The binder covered a surface built from β-strands, neighbouring loops and a short C-terminal helix of its target, an AbrB/MazE/SpoVT family DNA-binding domain-containing protein from Bacteroidota. This surface mixed charged side chains with exposed hydrophobic ones, and the binder was a helical miniprotein of 83 residues.

Target sequence: MKIRISGNSVRLRLSQSEVLHFVSQGLVSDECHFGNEKLTYQIAQYNGNEIVASLTGQTISVQVPENLAAHWDTDTRVGFDGRMANGLFILIEKDFQCLKPRPNEDESDLFPNPQAECGDHD

Starting binder sequence: MTADEMIQRIANIVKAGGFDDEEDFENSIGIHAYELAKRFGLSVKEVMREAKKILKKYNMERRRKVAEELLRRMRRVLRRANQ

The predicted pose of the binder on its target:
Amino acid sequence: MKIRISGNSVRLRLSQSEVLHFVSQGLVSDECHFGNEKLTYQIAQYNGNEIVASLTGQTISVQVPENLAAHWDTDTRVGFDGRMANGLFILIEKDFQCLKPRPNEDESDLFPNPQAECGDHD
Amino acid sequence: MTADEMIQRIANIVKAGGFDDEEDFENSIGIHAYELAKRFGLSVKEVMREAKKILKKYNMERRRKVAEELLRRMRRVLRRANQ
Repeated sequence: MKIRISGNSVRLRLSQSEVLHFVSQGLVSDECHFGNEKLTYQIAQYNGNEIVASLTGQTISVQVPENLAAHWDTDTRVGFDGRMANGLFILIEKDFQCLKPRPNEDESDLFPNPQAECGDHD
Repeated sequence: MTADEMIQRIANIVKAGGFDDEEDFENSIGIHAYELAKRFGLSVKEVMREAKKILKKYNMERRRKVAEELLRRMRRVLRRANQ
């Protein structure tokens, strides 16, 4: 799972297997190790009405309403977005293959880019 | 989700920034612009053409100004489709 923080924004990108796991099990978690300490970042389904994010200790948690997450593994939605009262922009999206494949990146578990199928030669 | 809300999402992505390069910017915006066109029955060619104009200008303008221009262009496409 990829995380990107840029100013007051958090973006999560999920591969095909991660989206399937998120919808079926309700939680995807990943880690970044800083020697003997780690940063955990996770996305979870919850019984609420808004997409929210929190930092508790060394854990970044993004929570998505269950009804919004339902069927995301099989439907055409790219993802979800939210904005917290403090202005935090939250974006959760499927991780798509680049139109021009990047050297040294494994894209085999990424979503096929729908732009490759039609009319992107303008 | 409404078409305007999807247009606002795209503008927020541009404002947030944090792209590795022009290709990352192009792919990130292009995926959402494509979904907008397909979901709301807009001309895919027109939507992608307007998005590409914004991508071409990204390196020469502040992220906020580029996002504002994107909002104007996509809302114009939406208004034409509703006539």

All structures and changes in binding described here came from computation, not from measurement. Each trial was compared with the parent, the best design up to that point, and substitutions were carried forward only where this is stated.

## Trial 1: binder positions 9 and 52

Lysine in place of Arg9, together with arginine in place of Lys52, weakened the modelled interaction. In the binder's first helix, Arg9 had formed a salt bridge with target Asp81 and rested against target Leu91; lysine kept the bridge but not the Leu91 contact. Arg52, in the third helix, only grazed target Asp120 and His121. Neither substitution could be blamed individually.

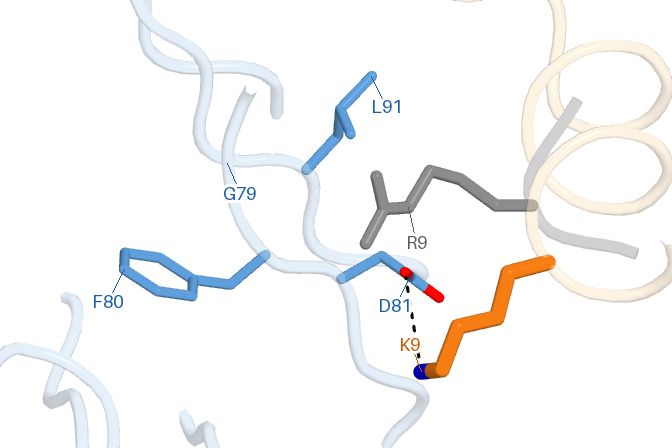
Lysine in place of Arg9 near target Asp81 and Leu91, with the old side chain gray, the new one orange and target residues blue, as in all close-ups. The close-ups each come from a single predicted structure, whose polar contacts are dashed; the text goes by what most predictions agree on, which may be fewer bonds.

## Trial 2: binder position 66

Isoleucine in place of Val66 was predicted to be harmless, but brought no gain. Neither side chain made lasting contact with the target from this site in the fourth helix, which probably explained why an extra methylene group mattered little.

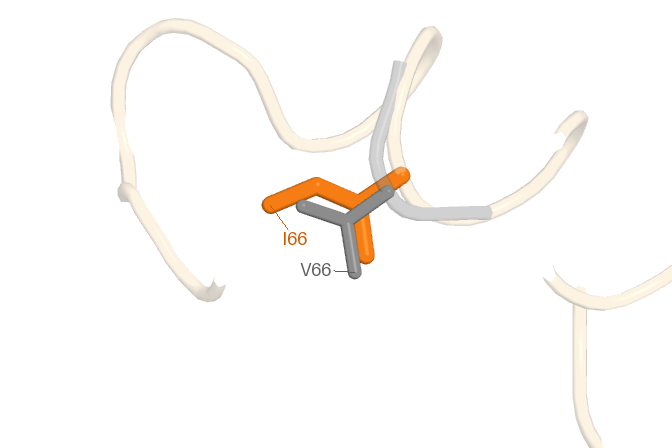
Isoleucine in place of Val66, with no target residue near enough to be drawn.

## Trial 3: binder position 16

The predicted effect of glutamate in place of Ala16 was negative. The alanine, in the first helix, had hydrogen-bonded through its backbone to target Ser6. Glutamate instead lay against target Phe89 and formed a salt bridge with target Arg83, which lost its hydrogen bond to binder Asn12. The new charge pair did not pay off, perhaps because a longer side chain fitted poorly here.

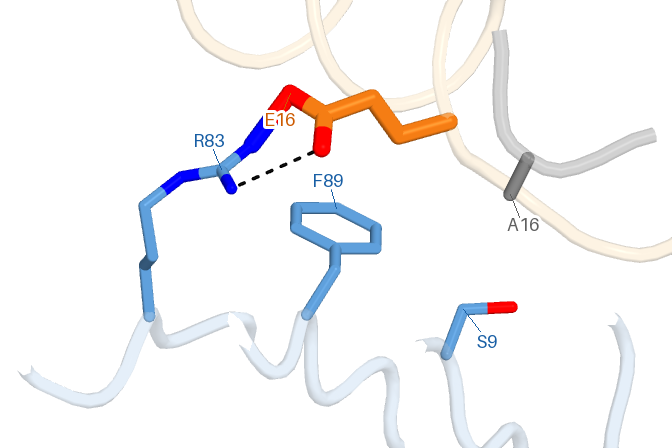
Glutamate in place of Ala16, with target Ser9, Arg83 and Phe89.

## Trial 4: binder position 23

Alanine in place of Glu23 left the modelled interaction essentially unchanged. From the second helix, the glutamate had only brushed target Cys98, Lys100 and Arg102, and alanine retained just a faint contact with Arg102. Despite the nearby positive charges, the carboxylate appeared dispensable.

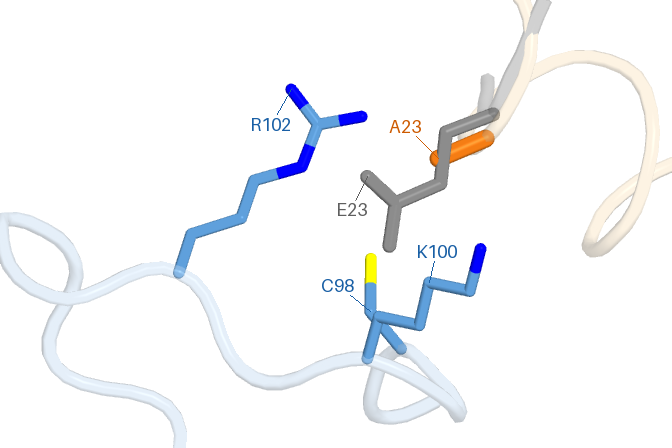
Alanine in place of Glu23, with target Cys98, Lys100 and Arg102.

## Trial 5: binder positions 16 and 19

With phenylalanine in place of Ala16 and leucine in place of Phe19, the modelled interaction became weaker. Phe16 leaned on target Arg83 and Phe89, but the backbone hydrogen bond to target Ser6 disappeared. Leu19, in the loop after the first helix, touched target Arg4 and Arg11 as lightly as its predecessor had. The result was consistent with a preference for a small residue at position 16, although the two substitutions were not separated.

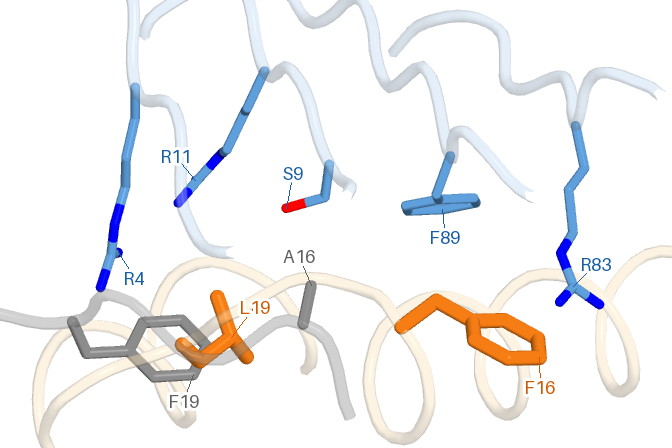
Phenylalanine in place of Ala16 and leucine in place of Phe19, with target Arg4, Ser9, Arg11, Arg83 and Phe89.

## Trial 6: binder position 23

Aspartate in place of Glu23 had a neutral predicted effect. The shorter acid turned a glancing contact with target Lys100 into a salt bridge. Since neither this nor alanine changed the outcome, the position seemed tolerant; an exposed ion pair often gains little over the hydration it replaces.

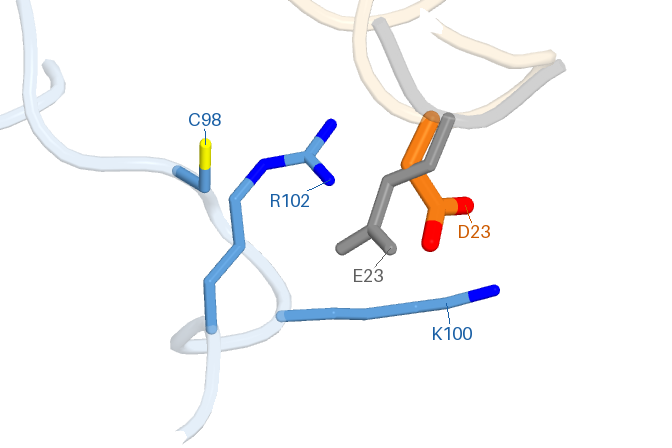
Aspartate in place of Glu23, with target Cys98, Lys100 and Arg102.

## Trial 7: binder position 13

Tyrosine in place of Ile13 was predicted to be harmful. The isoleucine, in the first helix, had nestled against target Phe89 and Leu91. Tyrosine kept both partners and added a hydrogen bond to target Asp81, but binder Asn12 and Ala16 lost their hydrogen bonds to the target. The larger, more polar ring may have unsettled the helix on this hydrophobic patch.

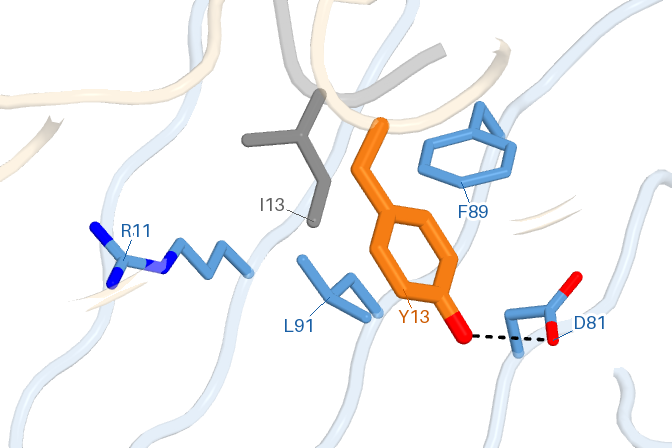
Tyrosine in place of Ile13, with target Arg11, Asp81, Phe89 and Leu91.

## Trial 8: binder position 19

Tyrosine in place of Phe19 made no appreciable difference to predicted binding. The loop phenylalanine had skimmed target Arg4 and Arg11, whereas tyrosine settled against Arg11. Aromatic rings pair well with arginine, but the closer contact brought no evident benefit here.

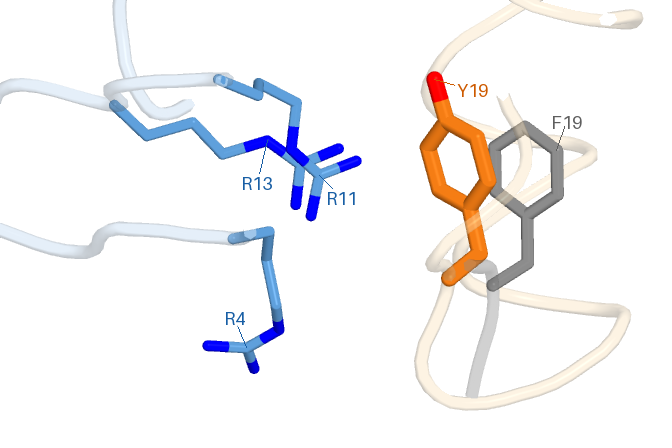
Tyrosine in place of Phe19, with target Arg4, Arg11 and Arg13.

## Trial 9: binder positions 35 and 39

Aspartate in place of Glu35, combined with glutamate in place of Arg39, had a strongly negative predicted effect. Both sites lay in the second helix, where Glu35 had rested against target Arg77 and Val78 and hydrogen-bonded to the Val78 backbone, while Arg39 had scarcely reached Arg77. The variant could not be placed reliably on the target, so its contacts were unknown. Aspartate may have been too short for the backbone bond, but the charge reversal at position 39 could also have been responsible.

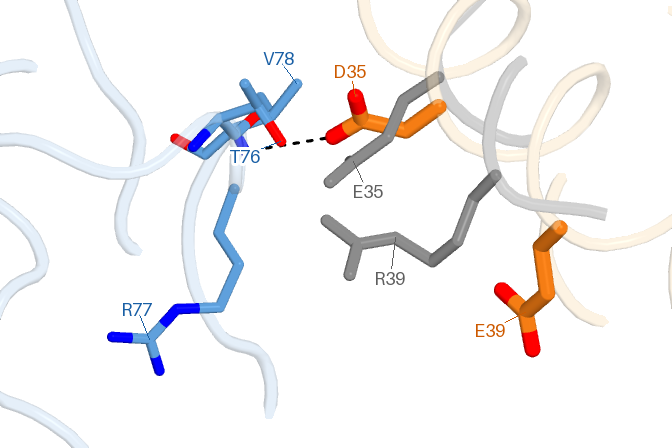
Aspartate in place of Glu35 and glutamate in place of Arg39, with target Thr76, Arg77 and Val78.

## Trial 10: binder positions 16 and 28

The modelled interaction was much weaker with proline in place of Ala16 and valine in place of Ser28, and no trustworthy binding arrangement emerged. In the parent, the Ala16 backbone had bonded to target Ser6, and Ser28, in the second helix, had lightly touched target Arg11. Proline lacks an amide hydrogen and distorts helices, while valine removes a hydroxyl and adds branching. Either could have disturbed the fit.

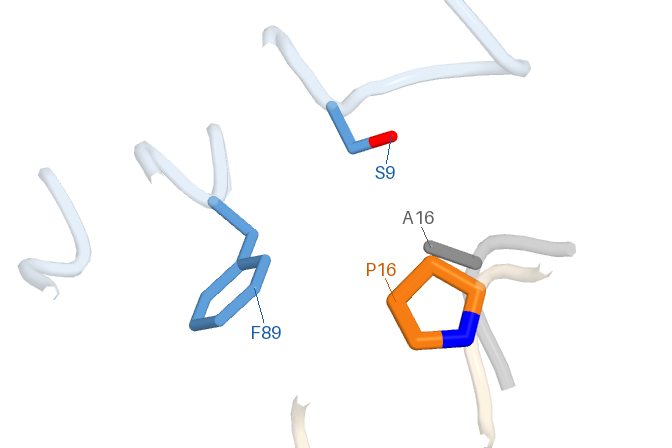
Proline in place of Ala16, with target Ser9 and Phe89.

## Trial 11: binder positions 9 and 13

Tyrosine in place of Arg9, paired with leucine in place of Ile13, was predicted to be very harmful. The binder's position on the target became too uncertain to assign contacts. The original residues, one helical turn apart, had together covered target Asp81, Phe89 and Leu91. Tyrosine could not form the salt bridge to Asp81, and leucine altered the neighbouring hydrophobic shape, but their shares of the loss were unresolved.

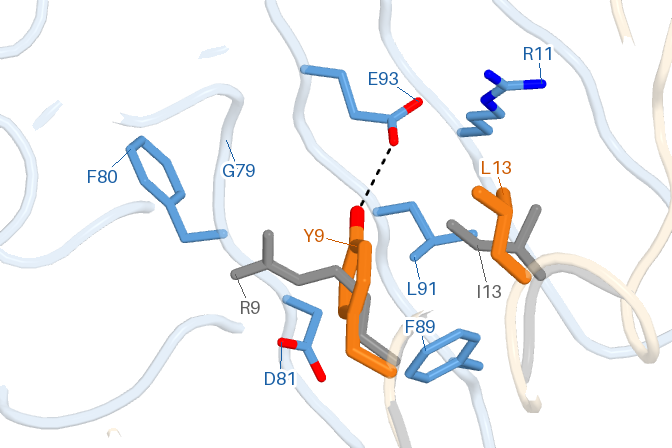
Tyrosine in place of Arg9 and leucine in place of Ile13, with target residues including Asp81, Phe89 and Leu91.

## Trial 12: binder position 1

Asparagine in place of Met1 was neutral in its predicted effect. Both terminal residues made only marginal contact with target Asp81. The hydrogen bond from binder Asn12 to target Arg83 vanished without evident cost, suggesting that its loss alone did not explain the earlier declines.

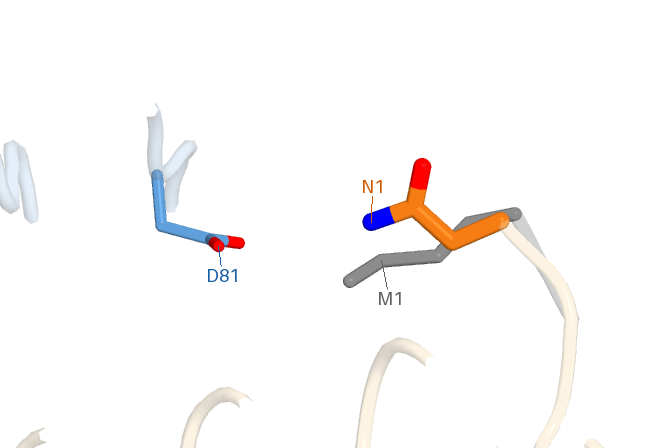
Asparagine in place of Met1, with target Asp81.

## Trial 13: binder position 9

Glutamine in place of Arg9 made the modelled interaction weaker. It hydrogen-bonded to target Asp81 and the backbone of target Gly79, but gave up the salt bridge and the contact with target Leu91. Binder Ile13 also parted from target Phe89. Together with the lysine and tyrosine variants, this suggested that arginine's combination of charge and reach suited the site.

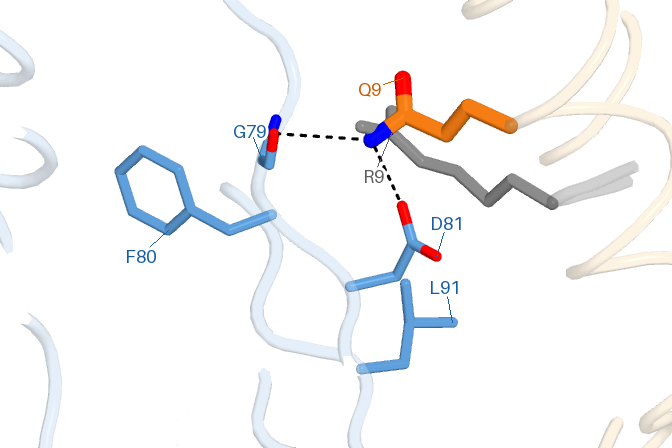
Glutamine in place of Arg9, with target Gly79, Phe80, Asp81 and Leu91.

## Trial 14: binder positions 24 and 31

The predicted effect was negative for asparagine in place of both Asp24 and Ile31, in the second helix. Asp24 had formed a salt bridge with target Arg4, whereas Asn24 merely grazed target Arg11 and Arg13. Asn31 kept the isoleucine's contacts with target Val78, Phe96 and Pro114 and still hydrogen-bonded to target Gln115, but put a polar amide among hydrophobic groups. That mismatch, the lost charge or both may have caused the decline.

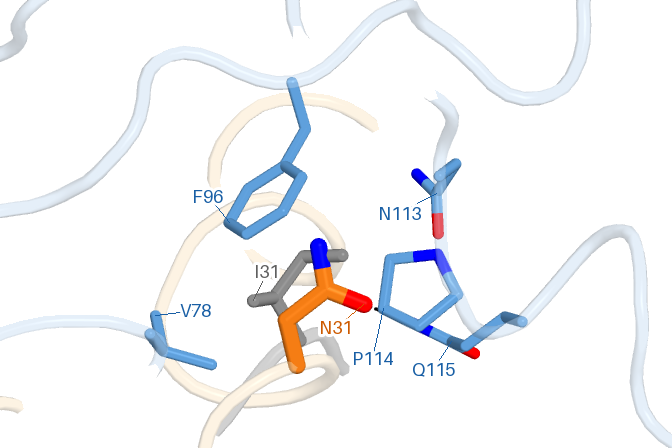
Asparagine in place of Ile31, with target Val78, Phe96, Asn113, Pro114 and Gln115.

## Trial 15: binder position 45

Leucine in place of Lys45 was predicted to be neither helpful nor harmful. The lysine, in the third helix, had lain against the target's terminal Asp122, while leucine found no persistent partner. This contact with the end of the chain apparently contributed little.

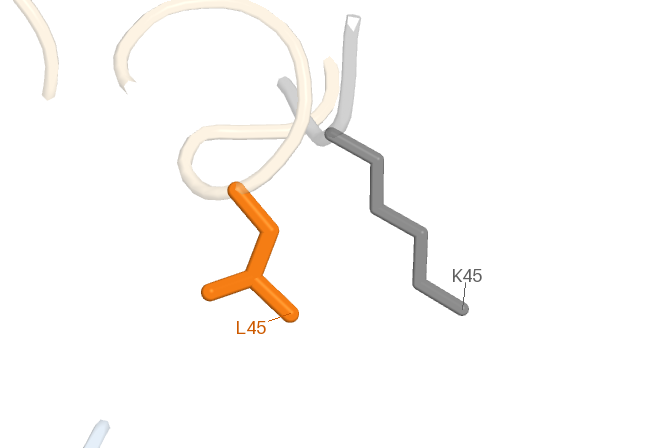
Leucine in place of Lys45, with the old binder laid onto the new pose and no target residue near enough to be drawn.

## Trial 16: binder positions 32 and 52

Tyrosine in place of His32, together with glutamate in place of Lys52, made the modelled interaction much stronger. Both were carried forward into a new parent. Like the histidine, Tyr32 sat against target Val78 from the second helix and hydrogen-bonded to target Glu93; its larger ring and hydroxyl may have filled these roles better. Neither residue at position 52 held a lasting target contact. Elsewhere, the binder's Gly17 backbone and Phe19 side chain engaged target Arg11. The contacts did not account for the size of the gain or show which substitution produced it.

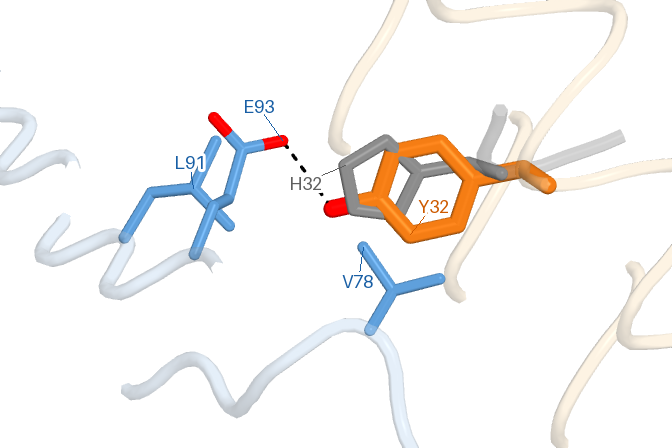
Tyrosine in place of His32, with target Val78, Leu91 and Glu93.

## Trial 17: binder position 18

Leucine in place of Gly18 was predicted to be helpful, and this variant became the parent. The loop glycine had offered only backbone hydrogen bonds, to target Arg4 and Arg11. Leucine kept the bond to Arg11 and laid its side chain against target Ser9, Arg11, Phe89 and Leu91, probably covering hydrophobic surface that glycine had left open. Nearby, binder Asp20 gained a salt bridge to target Arg13, and the hydrogen bond from binder Ser28 moved from Arg13 to Arg11.

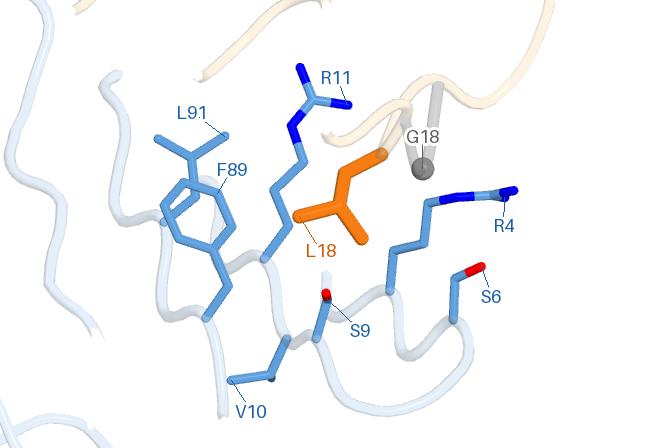
Leucine in place of Gly18, with target residues including Ser9, Arg11, Phe89 and Leu91.

## Trial 18: binder position 52

Histidine in place of Glu52 had a large negative predicted effect. Neither residue engaged the target consistently, and the shifts elsewhere were modest: binder Glu35 no longer rested on target Arg77, and binder Leu18 gained contacts with target Arg4 and Val10. These changes did not explain so large a loss. Glutamate may have acted indirectly, through overall charge or the stability of the lysine-rich third helix.

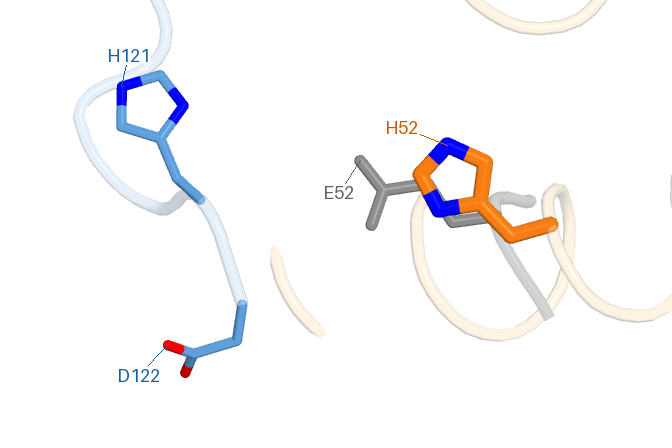
Histidine in place of Glu52, with target His121 and Asp122.

## Final design

The best design came from trial 17 and carried Leu18, Tyr32 and Glu52. Its modelled interaction was much stronger than that of the starting binder, and its interface was predicted with confidence.

Final binder sequence: MTADEMIQRIANIVKAGLFDDEEDFENSIGIYAYELAKRFGLSVKEVMREAEKILKKYNMERRRKVAEELLRRMRRVLRRANQ

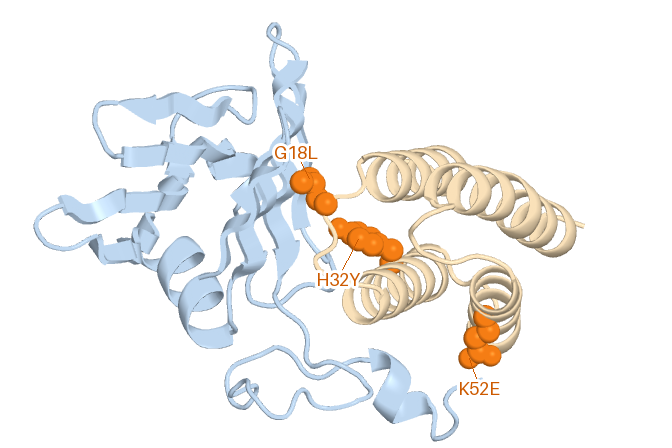
The whole final complex, with the target pale blue, the binder pale orange and the side chains that differ from the start as orange spheres.

The predictions favored a binder that covered the target's hydrophobic patches and met the surrounding charges with complementary groups. At target Phe89 and Leu91, this meant aliphatic Ile13 and Leu18 and a small Ala16, with Arg9 pairing with target Asp81. Around target Val78, the favored design used hydrophobic Ile31, Tyr32 bonded to target Glu93, and Glu35 reaching the target backbone, although these were only tested in paired substitutions. Binder Tyr34 and Met48 lay on the target's C-terminal helix, and acidic Asp20, Asp21 and Asp24 met target Arg4, Arg11, Arg13 and Arg102.

Binder positions 1, 19, 23, 45 and 66 tolerated the substitutions tried there alone, without predicted gain. The predictions disfavored glutamine at position 9, tyrosine at 13, glutamate at 16 and histidine for Glu52, despite that residue's lack of a stable target contact. Less directly, they argued against any other replacement tried for Arg9 or Ala16, a polar residue at 31, removal of the charge at 24 and a shorter acid at 35.